User: The target is acyl-coenzyme A thioesterase THEM4 from Mycobacteroides: MTGQFEVLPELEGGPGVIHGGVMAAIFDELQGVLGIVTQLVAVTAHLEVDYRKPIPVGATVDLACAVEGRVGRKLYTTASARIGDQLVASSQGIFVIIDPDAHYGEGAARTLGISP
The starting antibody Fv is: VH: DVQLQESGPSLVKPSQTLSLTCSVTGDSISLGEWSWIRKFPGNRLEYMGYVDDDDDAEYNPSLKSRISITRDTSKNQYYLDLNSVTTEDTATYYCANNHQDYWGQGTLVTVSA VL: DIVLTQSPATLSVTPGNSVSLSCRASQSVIDFLHWYQQKSHESPRLLIKYVEIRESGIPSRFRGRGRGTRFRLSINSVETEDFGMYFCQQRRRGLYTFGGGTKLEIK

A model of the two together, with the target as the first chain:
């Protein structure tokens, strides 16, 4: 799965670069969506982010993510962020597959857009 | 299907530089991290370091004063240079991709006078 | 750096018996722990990823378990093709590190 975003000024953390927490939230959302794409709803159990290079405000960031494996209810994921060919950040995560109705309440599967 | 192959001398004298080449087919080294690992005669594996797709490298602290890992994307090759070798650098040297699910066949390098 | 300690260094077993290999980490690696097998005159191959996920083509007699700092690789009913070296590897952060290895040999 791939995606892209532009680092708007509102996403600034340190002077002229993206906030590290915003980058982490983007990675969390990106890897979490892998559950829905595979018709599995999963919640974050663990997320790690490696900040490799500065990510300037105004940059266009290319995103990629993949499922590395699944065992039981655990989903193992990776993600990368690139500016051109340069790897600027990477992430790995563990997500737990859940029943949306049991976890969030009845009707949650329809609200999340998951087809029965 | 990805293939990696090491090449270089099998015998190096102490104090010289050990230089090896990894030739990669079936994938481009322009993306990702590309590694060198060695196996000592006692069967211990040591992760030596990698070069990334920005030509930056990260090295094992025990080697960082004498190791260099570089690449040539036009040849789809990456390289190991280990300076000032001693007999303790005798090992089988492997190149491997960033997830270490593809490895070269390995090349034995003996450091001997 | 995260140090991985494997025990025993050598394990002698009669084919058909089961064994368990230990890997201990100096600090938590969560589930980012992988196992490699290396037979004589071969390159290492990835056996198990993320503690317990077998790579494609790996027989079900190989099973991993553990979390955090303590991990084990079990081989039920060892076959003659299983003899060789086994290494654990952490991929949590920094340069990846390997354990010292366990040699599995015929008794």
């Amino acid at each position: 799965m791939t995606g892209q975003f532009e680092v708007l000024p509102e996403l600034e953390g340190g002077p002229g670069v993206i906030h590290g927490g915003v980058m982490a939230a983007i990675f969390d959302e990106l890897q979490g969506v892998l559950g829905i794409v595979t018709q599995l709803v999963a919640v974050t159990a663990h997320l790690e982010v490696d900040y490799r290079k500065p990510i300037p405000v105004g940059a266009t960031v290319d995103l990629a993510c993949a499922v590395e494996g699944r065992v039981g209810r655990k989903l193992y994921t990776t993600a990368s962020a690139r500016i051109g060919d340069q790897l600027v950040a990477s992430s790995q995560g563990i997500f737990v597959i859940i029943d949306p109705d049991a976890h969030y309440g009845e009707g949650a599967a329809r609200t999340l857009g998951i087809s029965p | 299907d990805v293939q990696l192959q090491e090449s270089g001398p099998s015998l190096v004298k102490p104090s010289q530089t050990l230089s090896l080449t990894c030739s990669v087919t079936g994938d481009s080294i322009s993306l990702g991290e590309w590694s060198w690992i060695r196996k000592f005669p006692g069967n211990r594996l040591e992760y030596m370091g990698y070069v990334d797709d920005d030509d930056d490298a990260e090295y094992n602290p025990s080697l960082k004063s004498r190791i260099s890992i570089t690449r040539d994307t036009s040849k789809n090759q990456y390289y190991l240079d280990l300076n000032s070798v001693t007999t303790e650098d005798t090992a089988t040297y492997y190149c491997a991709n960033n997830h270490q699910d593809y490895w070269g066949q390995g090349t034995l390098v003996t450091v001997s006078a | 750096d995260i140090v991985l300690t494997q025990s025993p260094a050598t394990l002698s077993v009669t084919p058909g018996n089961s064994v368990s290999l230990s890997c201990r980490a100096s600090q938590s690696v969560i589930d980012f722990l992988h196992w490699y097998q290396q037979k004589s005159h071969e390159s290492p191959r990835l056996l198990i990823k993320y503690v317990e996920i077998r790579e494609s083509g790996i027989p079900s007699r190989f099973r991993g378990r553990g979390r955090g700092t303590r991990f084990r690789l079990s081989i039920n009913s060892v076959e003659t093709e299983d003899f060789g070296m086994y290494f654990c590897q952490q991929r949590r952060r920094g340069l990846y590190t390997f354990g010292g290895g366990t040699k599995l040999e015929i008794k």

Expert: Every structure and binding outcome here is computed, and none is measured.

User: Numbering is sequential along each chain, with H: and L: marking the antibody's heavy and light chains and target residues unprefixed. With the start as the baseline, how would binding shift with D to P at position H:53 and Y to K at position L:50?

Expert: It is predicted to weaken sharply. In the baseline, H:D53 forms a salt bridge with R82, and L:Y50 lies against E68 and Y76. Proline cannot form that bridge, and lysine lacks the flat ring. The mutant has no reliable pose, so its contacts are unknown.

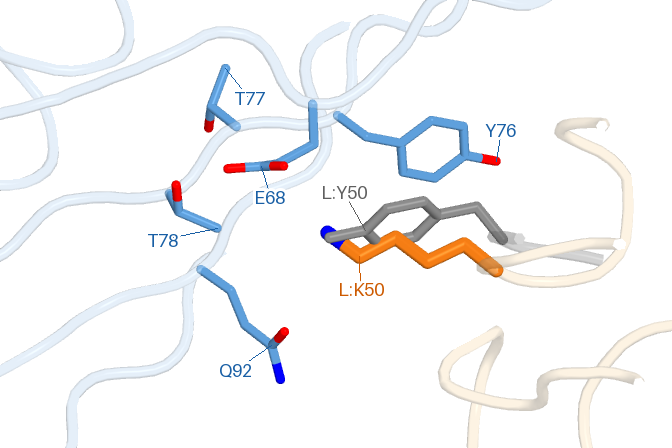
Y to K at position L:50 is overlaid on the baseline pose near E68 and Y76, with the old side chain gray, the new orange and target residues blue. In every panel, a dashed line is a polar contact in that particular model; some don't hold up in repeat predictions, and the text doesn't count them.

User: Judge I to L at position L:30 with Y to K at position L:50: does binding drop?

Expert: Yes, the predicted drop is large. L:I30 normally rests against the target's H46, but again no dependable pose emerges. Leucine is a mild substitution, so suspicion falls on the lysine shared with the previous mutant.

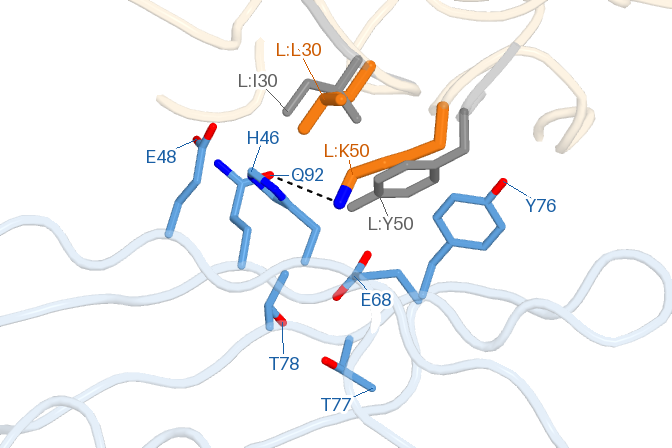
I to L at position L:30 and Y to K at position L:50 appear with H46, E68 and Y76.

User: Rate G to R at position H:32 with D to S at position H:53 for affinity.

Expert: Null, most likely, so the baseline stays. Neither residue at H:32 holds a steady contact. Serine gives up the R82 bridge and only grazes R82, D85 and L87, while H:L31 gains a backbone hydrogen bond to R82. That bridge appears replaceable.

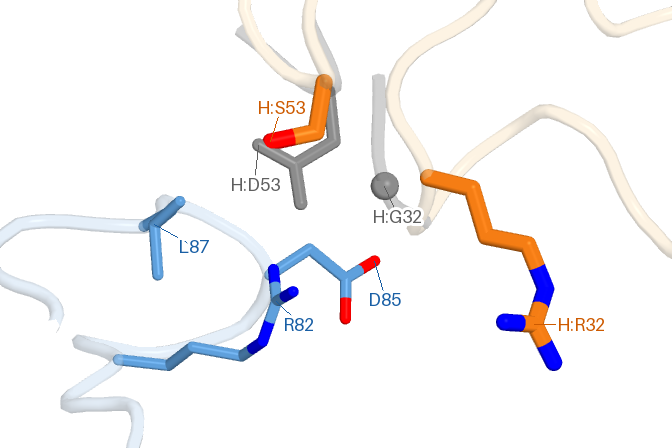
G to R at position H:32 and D to S at position H:53 appear with R82, D85 and L87.

User: Classify the effect on binding of L to G at position H:31 with Y to Q at position L:50.

Expert: Greatly decreased, in the prediction, with no trustworthy pose. H:L31 only brushes R82 and D85, so losing the L:Y50 ring against E68 and Y76 seems the likelier cause, although glycine could also loosen the heavy-chain loop.

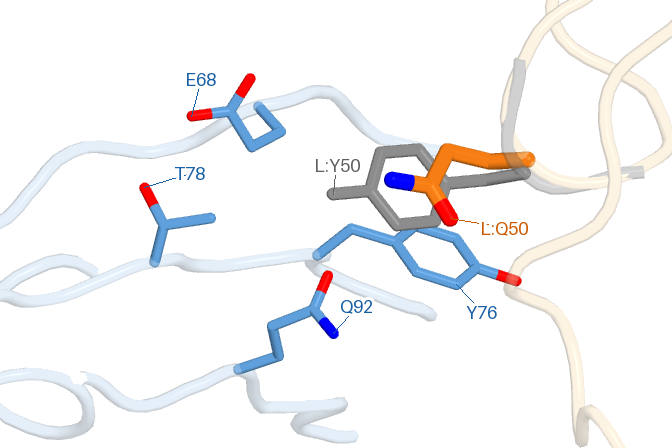
Y to Q at position L:50 appears with E68 and Y76.

User: How would binding shift with D to Y at position H:54 and D to Y at position L:31?

Expert: It would likely weaken greatly, and the model cannot place the antibody with confidence. In the baseline, H:D54 touches K53 and hydrogen-bonds to Q86. L:D31 forms a salt bridge with K74, hydrogen-bonds to Y76 and touches I94. Bulky, neutral tyrosines may suit these polar sites poorly, but the two effects cannot be separated.

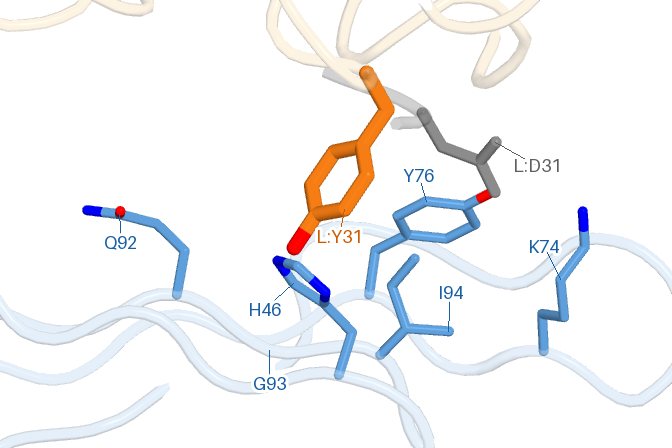
D to Y at position L:31 appears with K74, Y76 and I94.

User: Judge Y to D at position H:50 with D to Y at position H:52: does binding drop?

Expert: No, it is predicted to climb, and this mutant becomes the baseline. H:50 loses only a glancing touch on R52. H:52 trades a salt bridge with K53 for ring contact with L87. H:D53 switches its bridge from R82 to K53, and H:D56 nestles against K53 too. The pair plausibly adds hydrophobic contact while keeping that lysine paired.

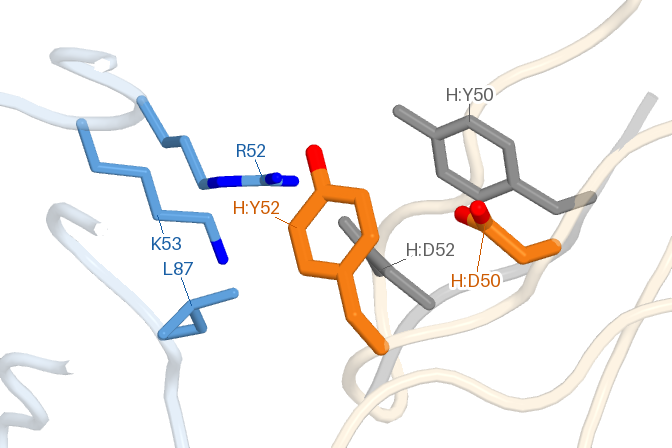
Y to D at position H:50 and D to Y at position H:52 appear with R52, K53 and L87.

User: Rate Y to W at position H:52 with F to L at position L:32 for affinity.

Expert: Strongly negative, most likely. Tryptophan keeps L87 and also reaches R52. L:F32 spans H46, E48, Q92 and I94 on the target's strands, whereas leucine merely skims Q92, and L:D31 loses I94. The missing phenyl ring is the probable cost.

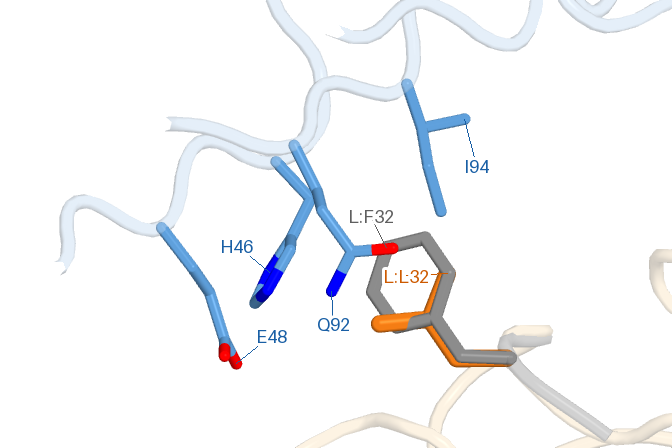
F to L at position L:32 appears with H46, E48, Q92 and I94.

User: Classify the effect of Y to G at position H:52 with R to N at position L:92.

Expert: Predicted binding is much decreased. Glycine abandons L87, and asparagine loses the salt bridge L:R92 makes with E48, leaving a backbone hydrogen bond to Q92. H:D53 swings from K53 back to R82, H:D56 fits K53 less closely, and H:D54 regains Q86. Either mutation could be responsible.

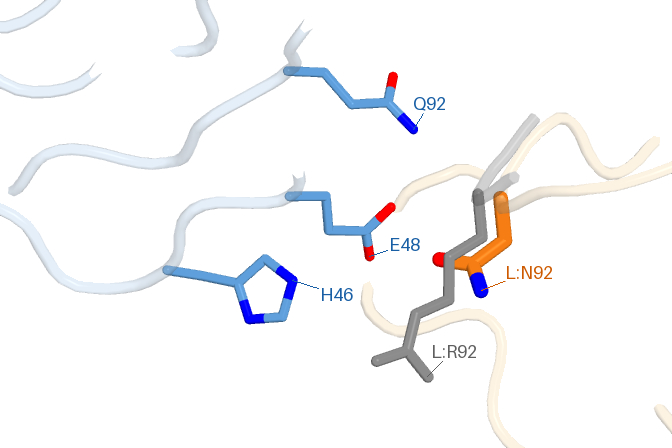
R to N at position L:92 appears with H46, E48 and Q92.

User: How would binding shift with Y to R at position H:52 and I to S at position L:30?

Expert: It would likely weaken. Arginine still reaches L87 but brings positive charge close to R52. Serine only grazes H46 and I94, where isoleucine sits against H46. Repulsion and lost packing may both outweigh a new hydrogen bond from H:D53 to the L87 backbone.

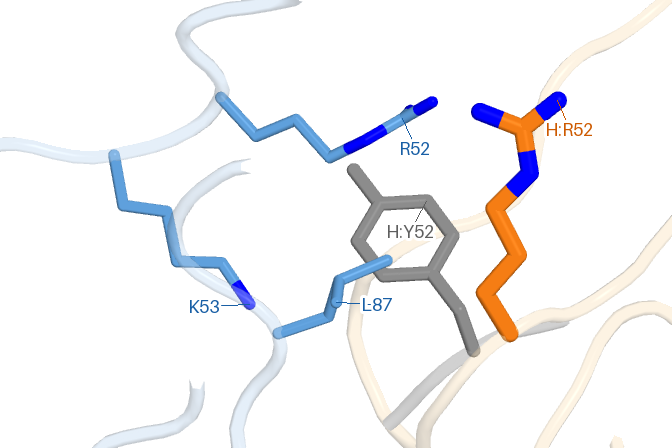
Y to R at position H:52 appears with R52, K53 and L87.

User: Judge Y to W at position H:52 with I to F at position L:30: does binding drop?

Expert: No, it is predicted to hold steady, and the baseline stays. Tryptophan again adds R52 to the L87 contact, phenylalanine preserves the H46 contact, and H:D53 gains a hydrogen bond to Q86. Since tryptophan is tolerated here, the earlier drop points more firmly to leucine at L:32.

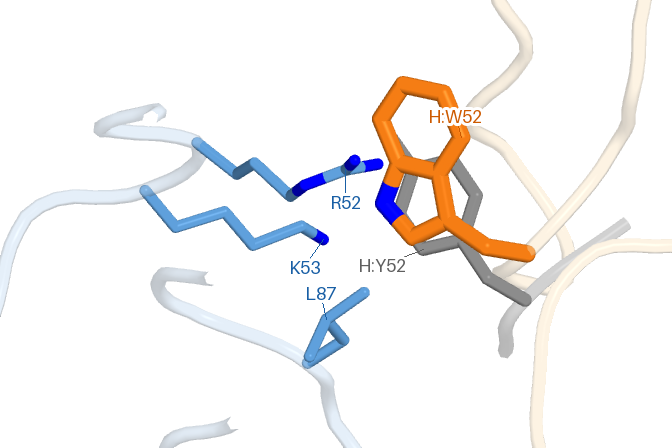
Y to W at position H:52 appears with R52, K53 and L87.

User: Rate D to L at position H:56 with Y to F at position L:50 for affinity.

Expert: Very negative, most likely. Leucine still touches K53 but cannot keep the aspartate's salt bridge. Phenylalanine meets E68 and Y76 as tyrosine does. The lost charge pair is the visible explanation, though the missing hydroxyl may also matter.

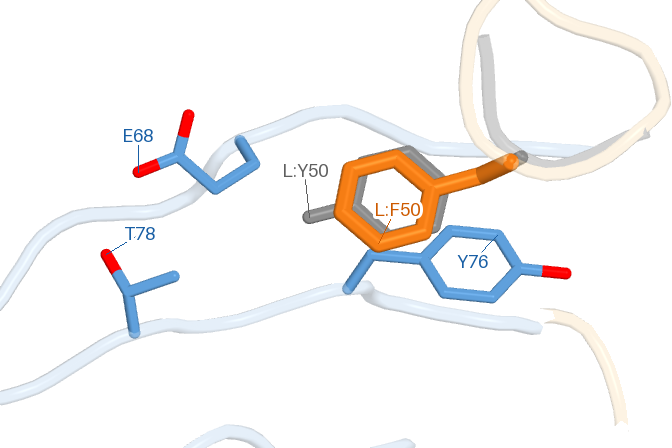
Y to F at position L:50 appears with E68, Y76 and T78.

User: Classify the effect of I to V at position L:30 with G to K at position L:94.

Expert: Increased, by prediction, making this the new baseline. Valine retains the H46 contact. Lysine sits near the like-charged R52, where glycine has no steady contact. Elsewhere, L:R67 is no longer close to K74, possibly easing repulsion, but the contacts do not clearly explain the gain.

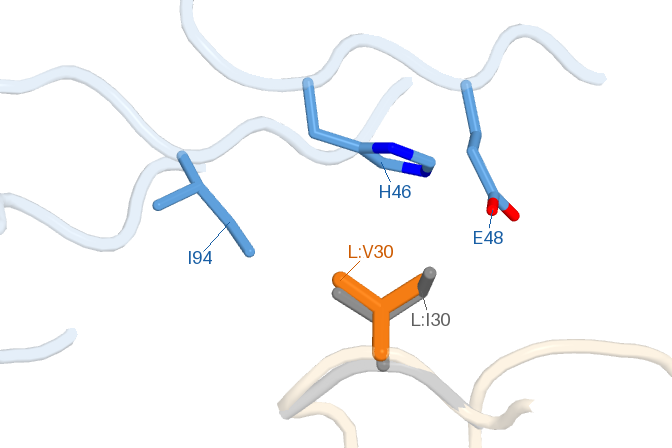
I to V at position L:30 appears with H46, E48 and I94.

User: How would binding shift with D to H at position H:53 and F to W at position L:32?

Expert: It would probably weaken. Histidine touches D85 and Q86 but forfeits the K53 bridge, and H:Y52 leaves L87 to hydrogen-bond with R52. Tryptophan keeps the phenylalanine's partners and adds E48 and G93. That broader coverage apparently fails to offset the heavy-chain losses, or is itself a poor fit.

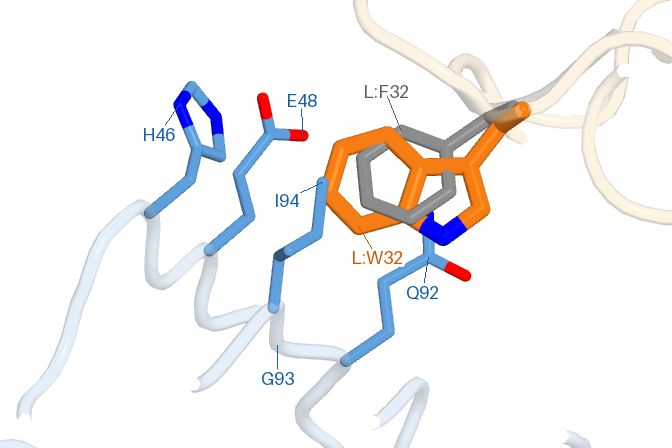
F to W at position L:32 appears with H46, E48, Q92, G93 and I94.

User: Judge D to I at position L:31 with Y to F at position L:50: does binding drop?

Expert: Yes, steeply in the prediction, and no credible pose remains. Isoleucine can make neither the aspartate's bridge to K74 nor its hydrogen bond to Y76. Phenylalanine again removes the hydroxyl from the ring facing E68 and Y76, so blame cannot be assigned to either alone.

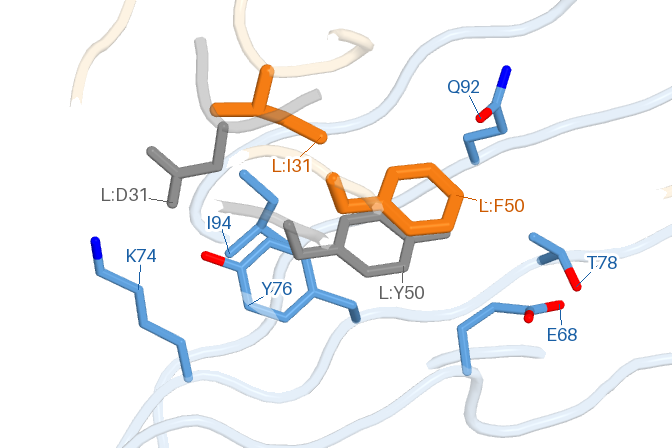
D to I at position L:31 and Y to F at position L:50 appear with E68, K74 and Y76.

User: Rate Y to A at position L:50 with R to K at position L:91 for affinity.

Expert: Heavily negative, most likely. Alanine keeps Y76 but loses E68, while lysine preserves the arginine's backbone hydrogen bond to Q92. L:I53 slips off R70, L:R92 loses its own backbone bond to Q92, and L:R67 nears K74 again. Removing the ring probably unsettles the surrounding interface.

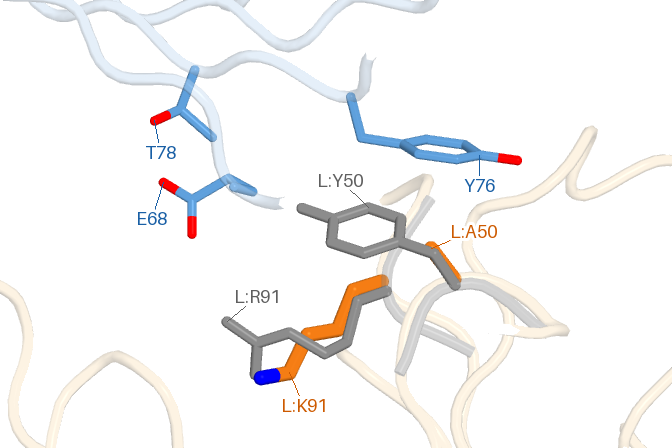
Y to A at position L:50 and R to K at position L:91 appear with E68, Y76 and T78.

User: Classify the effect of Y to H at position L:50 with E to M at position L:52.

Expert: Decreased in the prediction, though less than for the other L:50 mutants. Histidine holds Y76 but not E68, and methionine touches V71 as glutamate does. L:F32 gains E48, while L:R92 loses its backbone bond to Q92. A smaller polar ring may partly substitute for tyrosine.

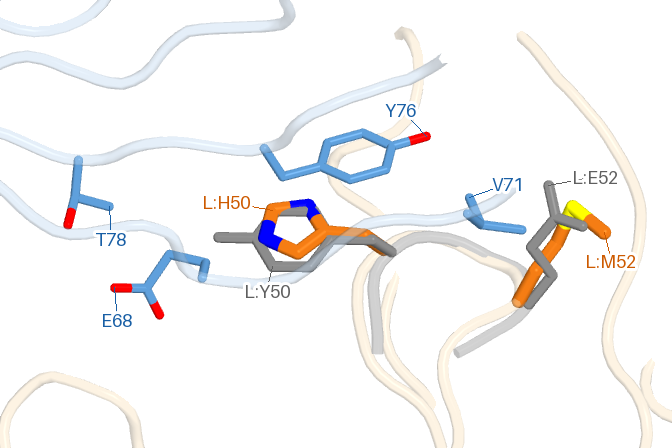
Y to H at position L:50 and E to M at position L:52 appear with E68, V71 and Y76.

User: Which design is best overall?

Expert: The current baseline, which carries H:D50, H:Y52, L:V30 and L:K94 and is predicted to bind far better than the start, with a confidently modelled interface: VH: DVQLQESGPSLVKPSQTLSLTCSVTGDSISLGEWSWIRKFPGNRLEYMGDVYDDDDAEYNPSLKSRISITRDTSKNQYYLDLNSVTTEDTATYYCANNHQDYWGQGTLVTVSA VL: DIVLTQSPATLSVTPGNSVSLSCRASQSVVDFLHWYQQKSHESPRLLIKYVEIRESGIPSRFRGRGRGTRFRLSINSVETEDFGMYFCQQRRRKLYTFGGGTKLEIK

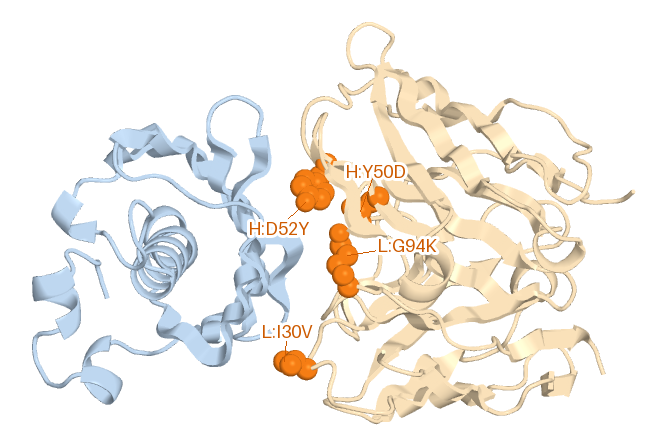
The whole final complex shows the target in pale blue, the binder in pale orange and side chains differing from the start as orange spheres.

User: What does this target want from a binder?

Expert: On the target's strands, the predictions favor tyrosine at L:50 against E68 and Y76, phenylalanine at L:32 over H46, Q92 and I94, and a hydrophobic residue such as valine at L:30 beside H46. Charges complement that packing, with L:D31 pairing with K74 and L:R92 with E48. L:I53 covers G69 through V71, though no mutant tests it.

Around the target's loops, they favor acids, with H:E33 facing R52 and H:D53 and H:D56 facing K53, plus an aromatic at H:52 against L87. The bridge to R82 appears dispensable.

They disfavor replacing L:Y50, shrinking L:F32, putting glycine or arginine at H:52, and removing the charges paired with K74, K53 or E48. Every mutant carries two mutations, so these preferences for individual positions remain inferences.